# Reshaping a nanobody's interface with FlgN

The target is a FlgN protein from an unclassified Anaerotruncus, a member of a family of flagellar export chaperones. The site is mostly helical and includes the target's C-terminal tail.

Target sequence: MTEAENRFAQLIFKYEAFIDELAGQEETKYRSLISYDAGKVNHVISSQQAALMRLEQLDQKREAAAAEAGLSGLTLAQAAERIGGKEGERLKKSLKKIQEQISMIRFTNEKSIAFAKANLKALGSALPQEAPAAYTAPGARAAERASSSLFEKKI

Starting nanobody: QVQLQESGGGLVQAGGSLRLSCAASGRGFRIIAMGWFRQAPGTEREFVAAIASYSGRTYYADSVKGRFTISIDKAKNTVYLQMNSLKPEDTAVYYCAADAVTEDGRLRRYWGQGTQVTVSS

Both chains are numbered sequentially, without an antibody numbering scheme. All structures and binding outcomes here are computed, and none has been tested by experiment. Each round mutates the working design, the best nanobody so far, and is compared with it.

## CDR2 and CDR3 along the helices

Round 1 makes Y54W in CDR2. The tyrosine lies against the target's K96, K97 and E100, with a backbone hydrogen bond to E100. The variant's predicted binding is judged better, and it becomes the working design. W54 keeps only E100, which the binder's A52 and S55 release, while binder Y59 reaches target F107 and binder L107 reaches target Q99. The loop may settle more favorably, but the contacts offer no clear explanation.

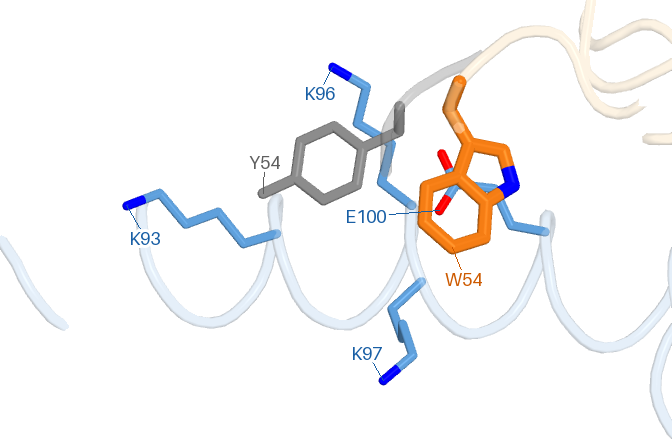
Y54W beside target K96, K97 and E100, with the old side chain gray, the new one orange and target residues blue. Throughout, dashed lines are the polar contacts of just the one model drawn; a bond that most other predictions lack is treated as absent in the text.

Round 2 tries D99T in CDR3, where the aspartate hydrogen-bonds to the target's S103. Computed binding is essentially unaltered, so D99 stays. The nanobody docks differently, however, with T99 against target Q49. A similar outcome can conceal a different interface.

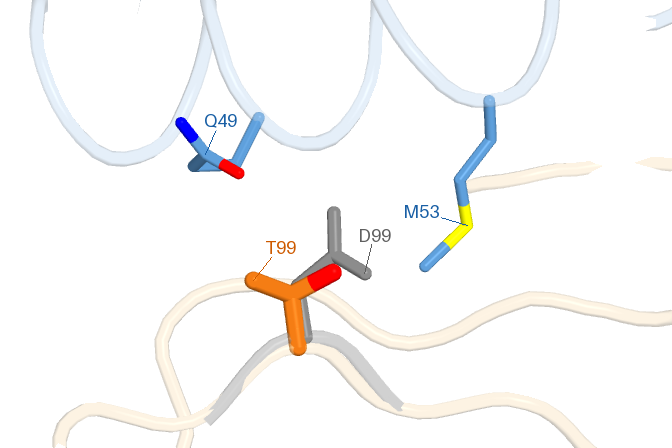
D99T near target Q49 and M53, with the old binder laid onto the new pose.

Round 3 combines A100V/D104Y/R106W in CDR3. A100 has no stable contact, D104 grazes target T75, and R106 grazes target F151 and E152. This binder is predicted to engage the target more tightly, and all three mutations carry forward. V100 stays uninvolved, Y104 makes a backbone hydrogen bond to T75, and W106 rests against T75, F151 and E152. Binder L107 leaves target Q99 and pairs its backbone with F151. A firmer hold on the tail is a plausible cause, though this round cannot credit any single mutation.

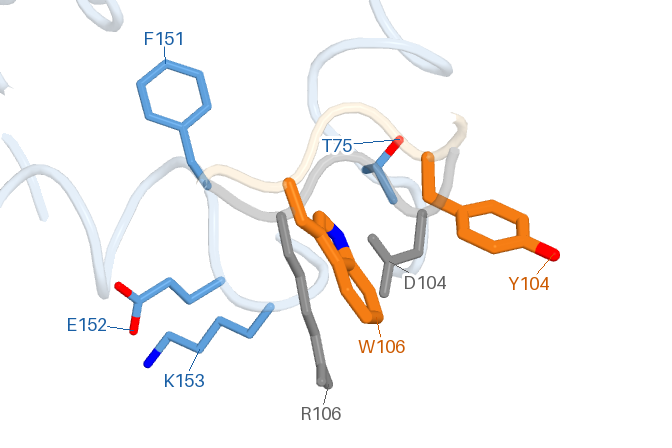
R106W and D104Y with target T75, F151, E152 and K153.

## Around the target's Q99 and F107

Round 4 introduces A33T/G105Y. A33, in CDR1, touches target F107, while G105 in CDR3 skims target A77, Q99 and F151. According to the prediction, the variant binds far worse and is dropped. T33 adds a hydrogen bond to target S103, but Y105 finds no lasting partner, and the binder's Y59 and D99 lose F107. Either larger residue could be disturbing the fit.

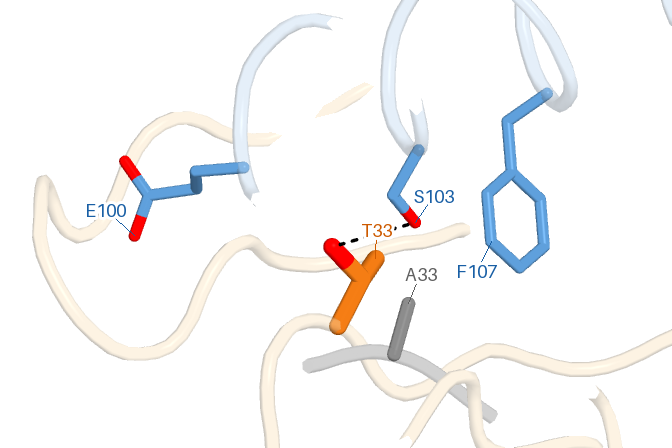
A33T with target E100, S103 and F107.

Round 5 tests A33Y/R57Y, replacing that same alanine and a CDR2 arginine that forms a salt bridge with target E27. After these mutations, the modelled hold is far looser, and neither is kept. The variant cannot be placed reliably on the target, so crowding near F107 and loss of the charge pair are only candidate explanations.

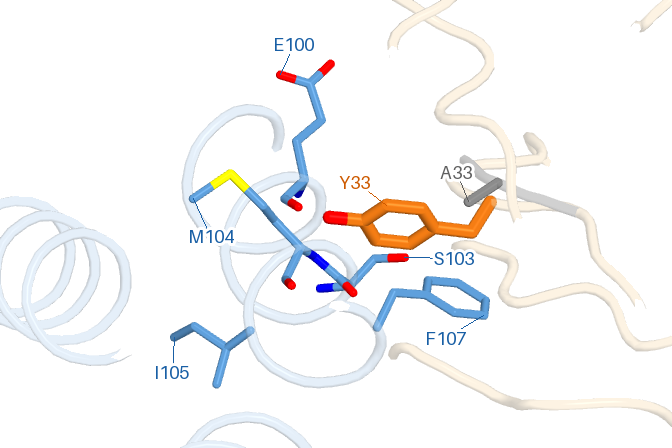
A33Y near target S103, M104 and F107, with the variant laid onto the earlier design's pose.

Round 6 makes A50F in CDR2, at another alanine touching target F107. Predicted binding strength is lower, so A50 remains. F50 contacts target M104 as well as F107, but binder Y59 loses F107. The new ring may simply compete with an existing one.

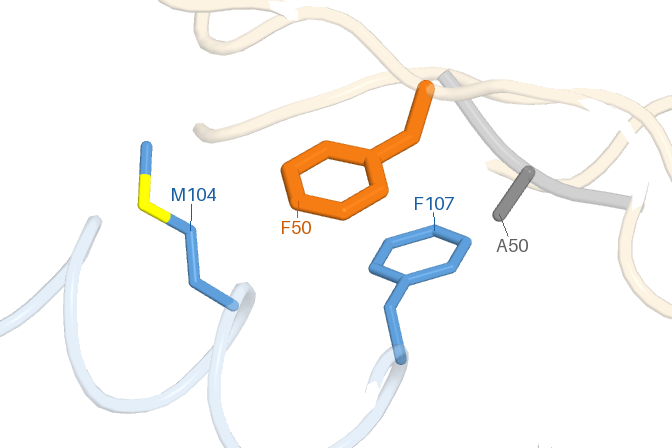
A50F with target M104 and F107.

Round 7 pairs V101A/G105N in CDR3. The valine leans on target Q99, and the glycine has only light contacts. Predicted binding is judged worse, and the pair is discarded. A101 now scarcely reaches Q99, and N105 only brushes target F151. Lost packing or the loss of glycine's backbone freedom could be responsible.

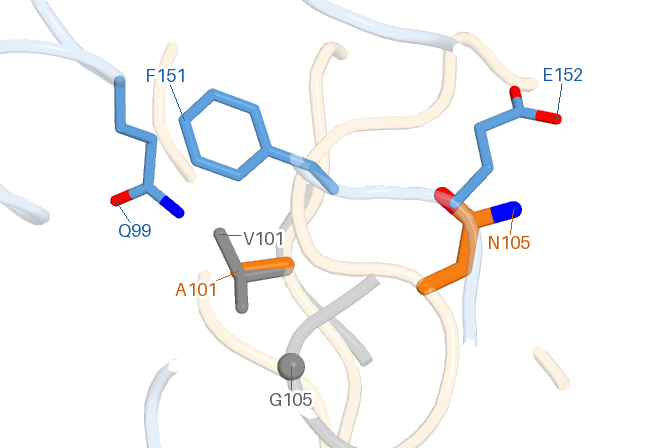
G105N and V101A near target Q99 and F151, with the old binder laid onto the new pose.

Round 8 puts A33P alone at the CDR1 alanine beside target F107. The computation gives weaker binding, so alanine stays. P33 touches target S103 and F107, but the binder's Y59 and D99 again lose F107. Together with the threonine and tyrosine variants, this suggests little room at position 33.

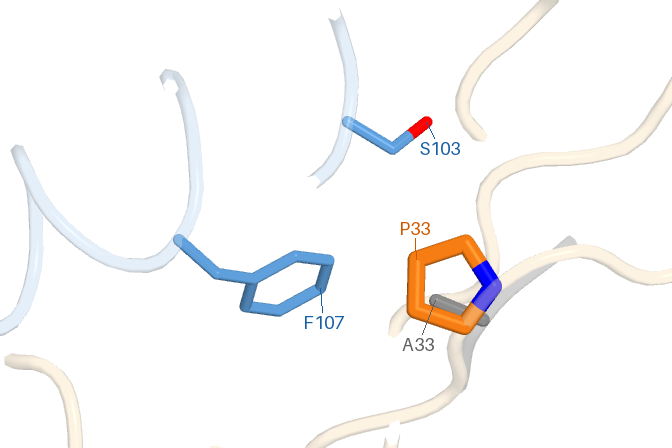
A33P with target S103 and F107.

Round 9 makes I32T/V101L. I32 in CDR1 sits against target E100, and V101 against target Q99. This binder is expected to engage much less tightly and is set aside. Both contacts survive, and T32 also reaches Q99. Elsewhere, however, binder R57 loses its salt bridge to target E27, and binder Y59 loses target F107. Small changes in shape may shift distant parts of the interface.

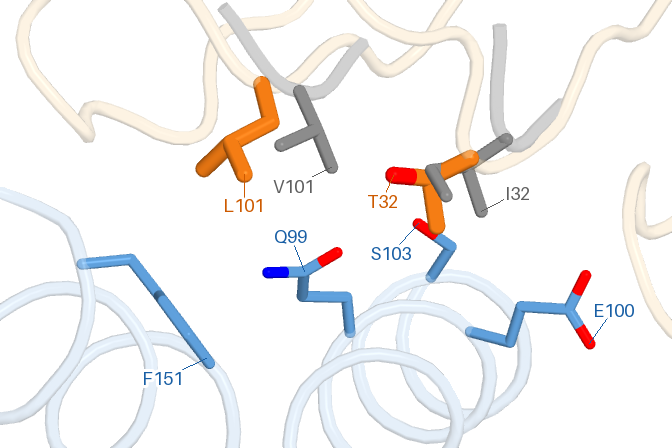
I32T and V101L with target Q99, E100 and S103.

Round 10 tries Y59F/R108K. Y59 in CDR2 lies against target M104 and F107, while R108 in CDR3 grazes target F151 and E152. According to the prediction, binding is about the same, and the working design is unchanged. F59 keeps both contacts, and K108 makes no stable ones. At this stage, the ring at position 59 seems to matter more than its hydroxyl.

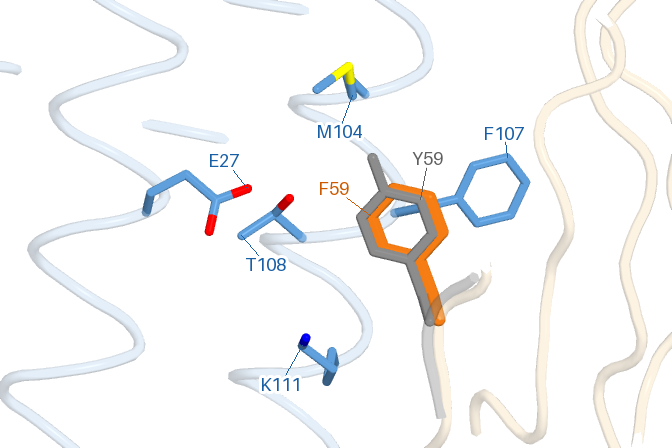
Y59F with target M104, F107, T108 and K111.

## CDR3 beside S103 and the target's tail

Round 11 makes W106I, replacing the tryptophan that spans target T75, F151 and E152. The binder is predicted to hold on more loosely, so W106 stays. I106 retains only E152, and binder L107 loses its backbone hydrogen bond to F151. Both arginine and isoleucine cover less of this patch, which suggests that it suits a broad, flat ring.

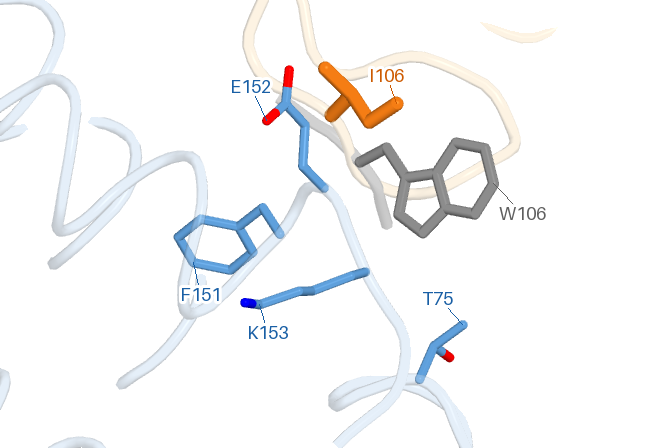
W106I with target T75, F151, E152 and K153.

Round 12 tests D99S, where the aspartate hydrogen-bonds to target S103 and touches target F107. Computed binding strength is far lower, and the mutation is rejected. The nanobody adopts another pose, with S99 hydrogen-bonded to target Q49. Threonine also changed the pose, though without a penalty in that earlier design, so D99 probably helps set the orientation.

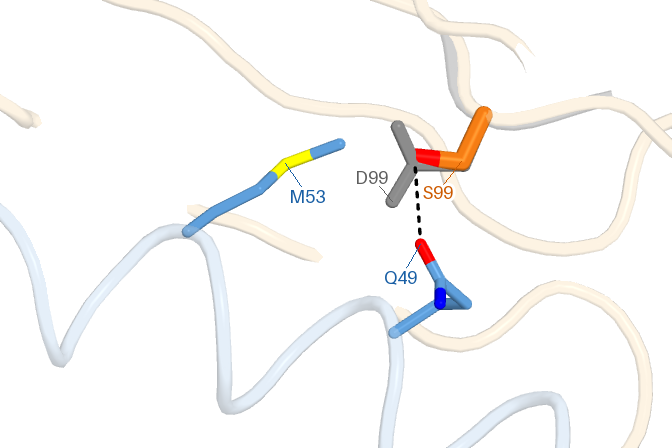
D99S near target Q49 and M53, with the old binder laid onto the new pose.

Round 13 makes L107Y. The binder's leucine nestles against target I102 and F151 and pairs its backbone with F151. Predicted binding is judged much worse, and leucine is retained. Y107 adds hydrogen bonding to target S103 and reaches target R106 and S147, but the backbone pairing disappears. Binder A33 also loses target F107, and binder R57 loses target E27. The longer side chain probably wedges the partners out of alignment.

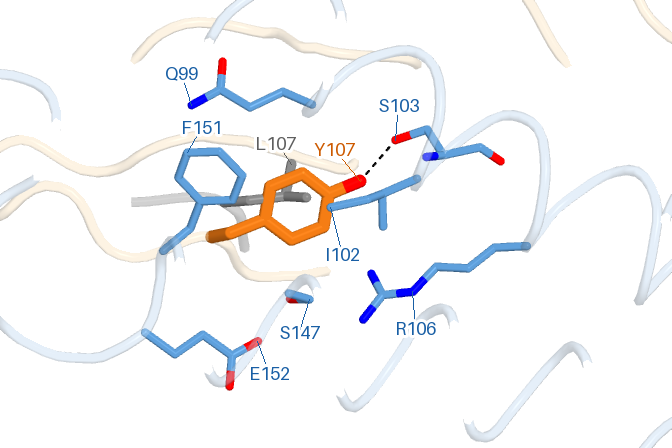
L107Y with target I102, S103, R106, S147 and F151.

## Across the three CDRs

Round 14 combines I32R/G105S/R109T. I32 touches target E100, G105 skims the region around target Q99, and R109 in CDR3 lies against target F107. The computed outcome is far weaker binding, and nothing is kept. No trustworthy pose emerges, so the loss cannot be traced to particular contacts or to one mutation.

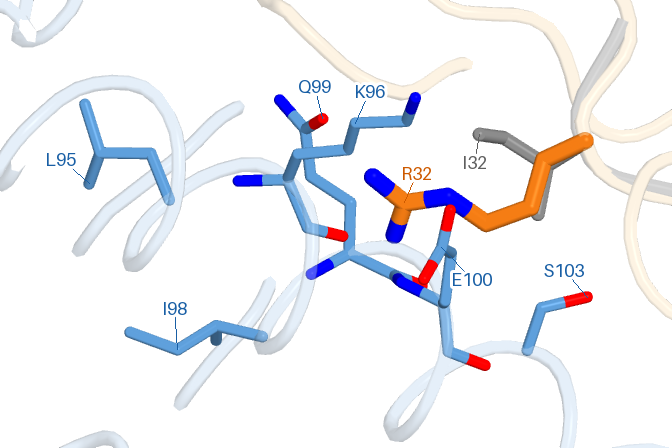
I32R near target K96, Q99 and E100, with the variant laid onto the earlier design's pose.

Round 15 introduces G28D/A52F, in CDR1 and CDR2 respectively. Neither old residue has a stable target contact. This binder is predicted to engage more tightly and becomes the working design. D28 stays out of contact, while F52 settles against target M104 and F107. Binder D99 loses F107, but binder Y59 gains target K111 and a hydrogen bond to target T108. Filling unused hydrophobic space is the likely benefit, although A52F is not tested alone.

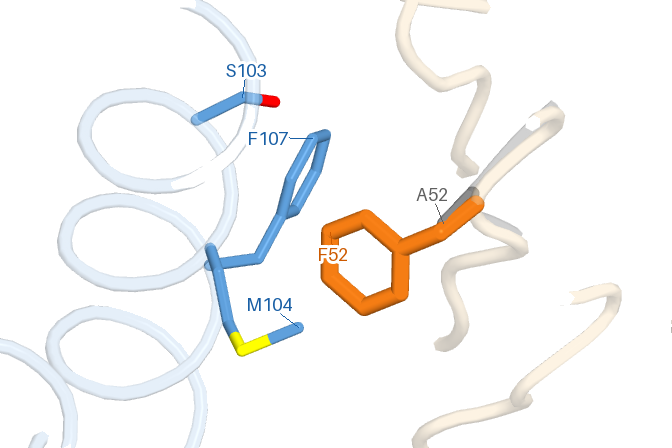
A52F with target S103, M104 and F107.

Round 16 tests R30M/R57W/G105S. R30 in CDR1 lies against target K96, despite their like charges. R57 bridges to target E27 but sits near target R31, and G105 now makes a backbone hydrogen bond to target Q99. According to the prediction, the variant binds far worse and is discarded. Its position on the target is too uncertain to interpret, but losing the salt bridge or the glycine may outweigh any relief from repulsion.

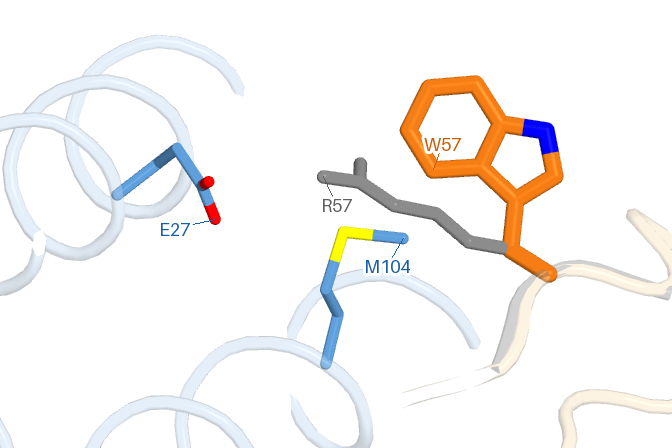
R57W near target E27 and M104, with the variant laid onto the earlier design's pose.

## The resulting interface

The best design comes from round 15 and carries G28D/A52F/Y54W/A100V/D104Y/R106W. It is predicted to bind far better than the start, with a confidently modelled interface.

Final nanobody: QVQLQESGGGLVQAGGSLRLSCAASGRDFRIIAMGWFRQAPGTEREFVAAIFSWSGRTYYADSVKGRFTISIDKAKNTVYLQMNSLKPEDTAVYYCAADVVTEYGWLRRYWGQGTQVTVSS

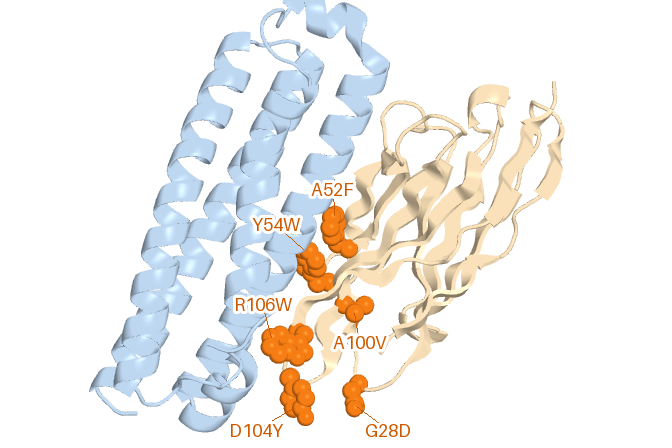
The final complex, with the target pale blue, the binder pale orange and side chains that differ from the start as orange spheres.

The predictions favor an aromatic cluster around the target's F107 and M104, formed by the binder's F52, W54 and Y59 and framework F37 and F47. Placement matters: a ring suits binder position 52, while 33 and 50 do best as alanine. At the target's tail, they favor a broad aromatic at binder position 106 and leucine at 107, with its backbone paired to target F151.

The favored pose also keeps binder D99 hydrogen-bonded to target S103, and binder R57 and R109 paired with target E27 and E110. The binder's I32, V101 and G105 look worth preserving, since every variant altering them fares worse, though always alongside other mutations. Above all, the predictions argue against added bulk or hydrogen bonds that come at the cost of the packing around target F107 or the backbone pairing at the tail.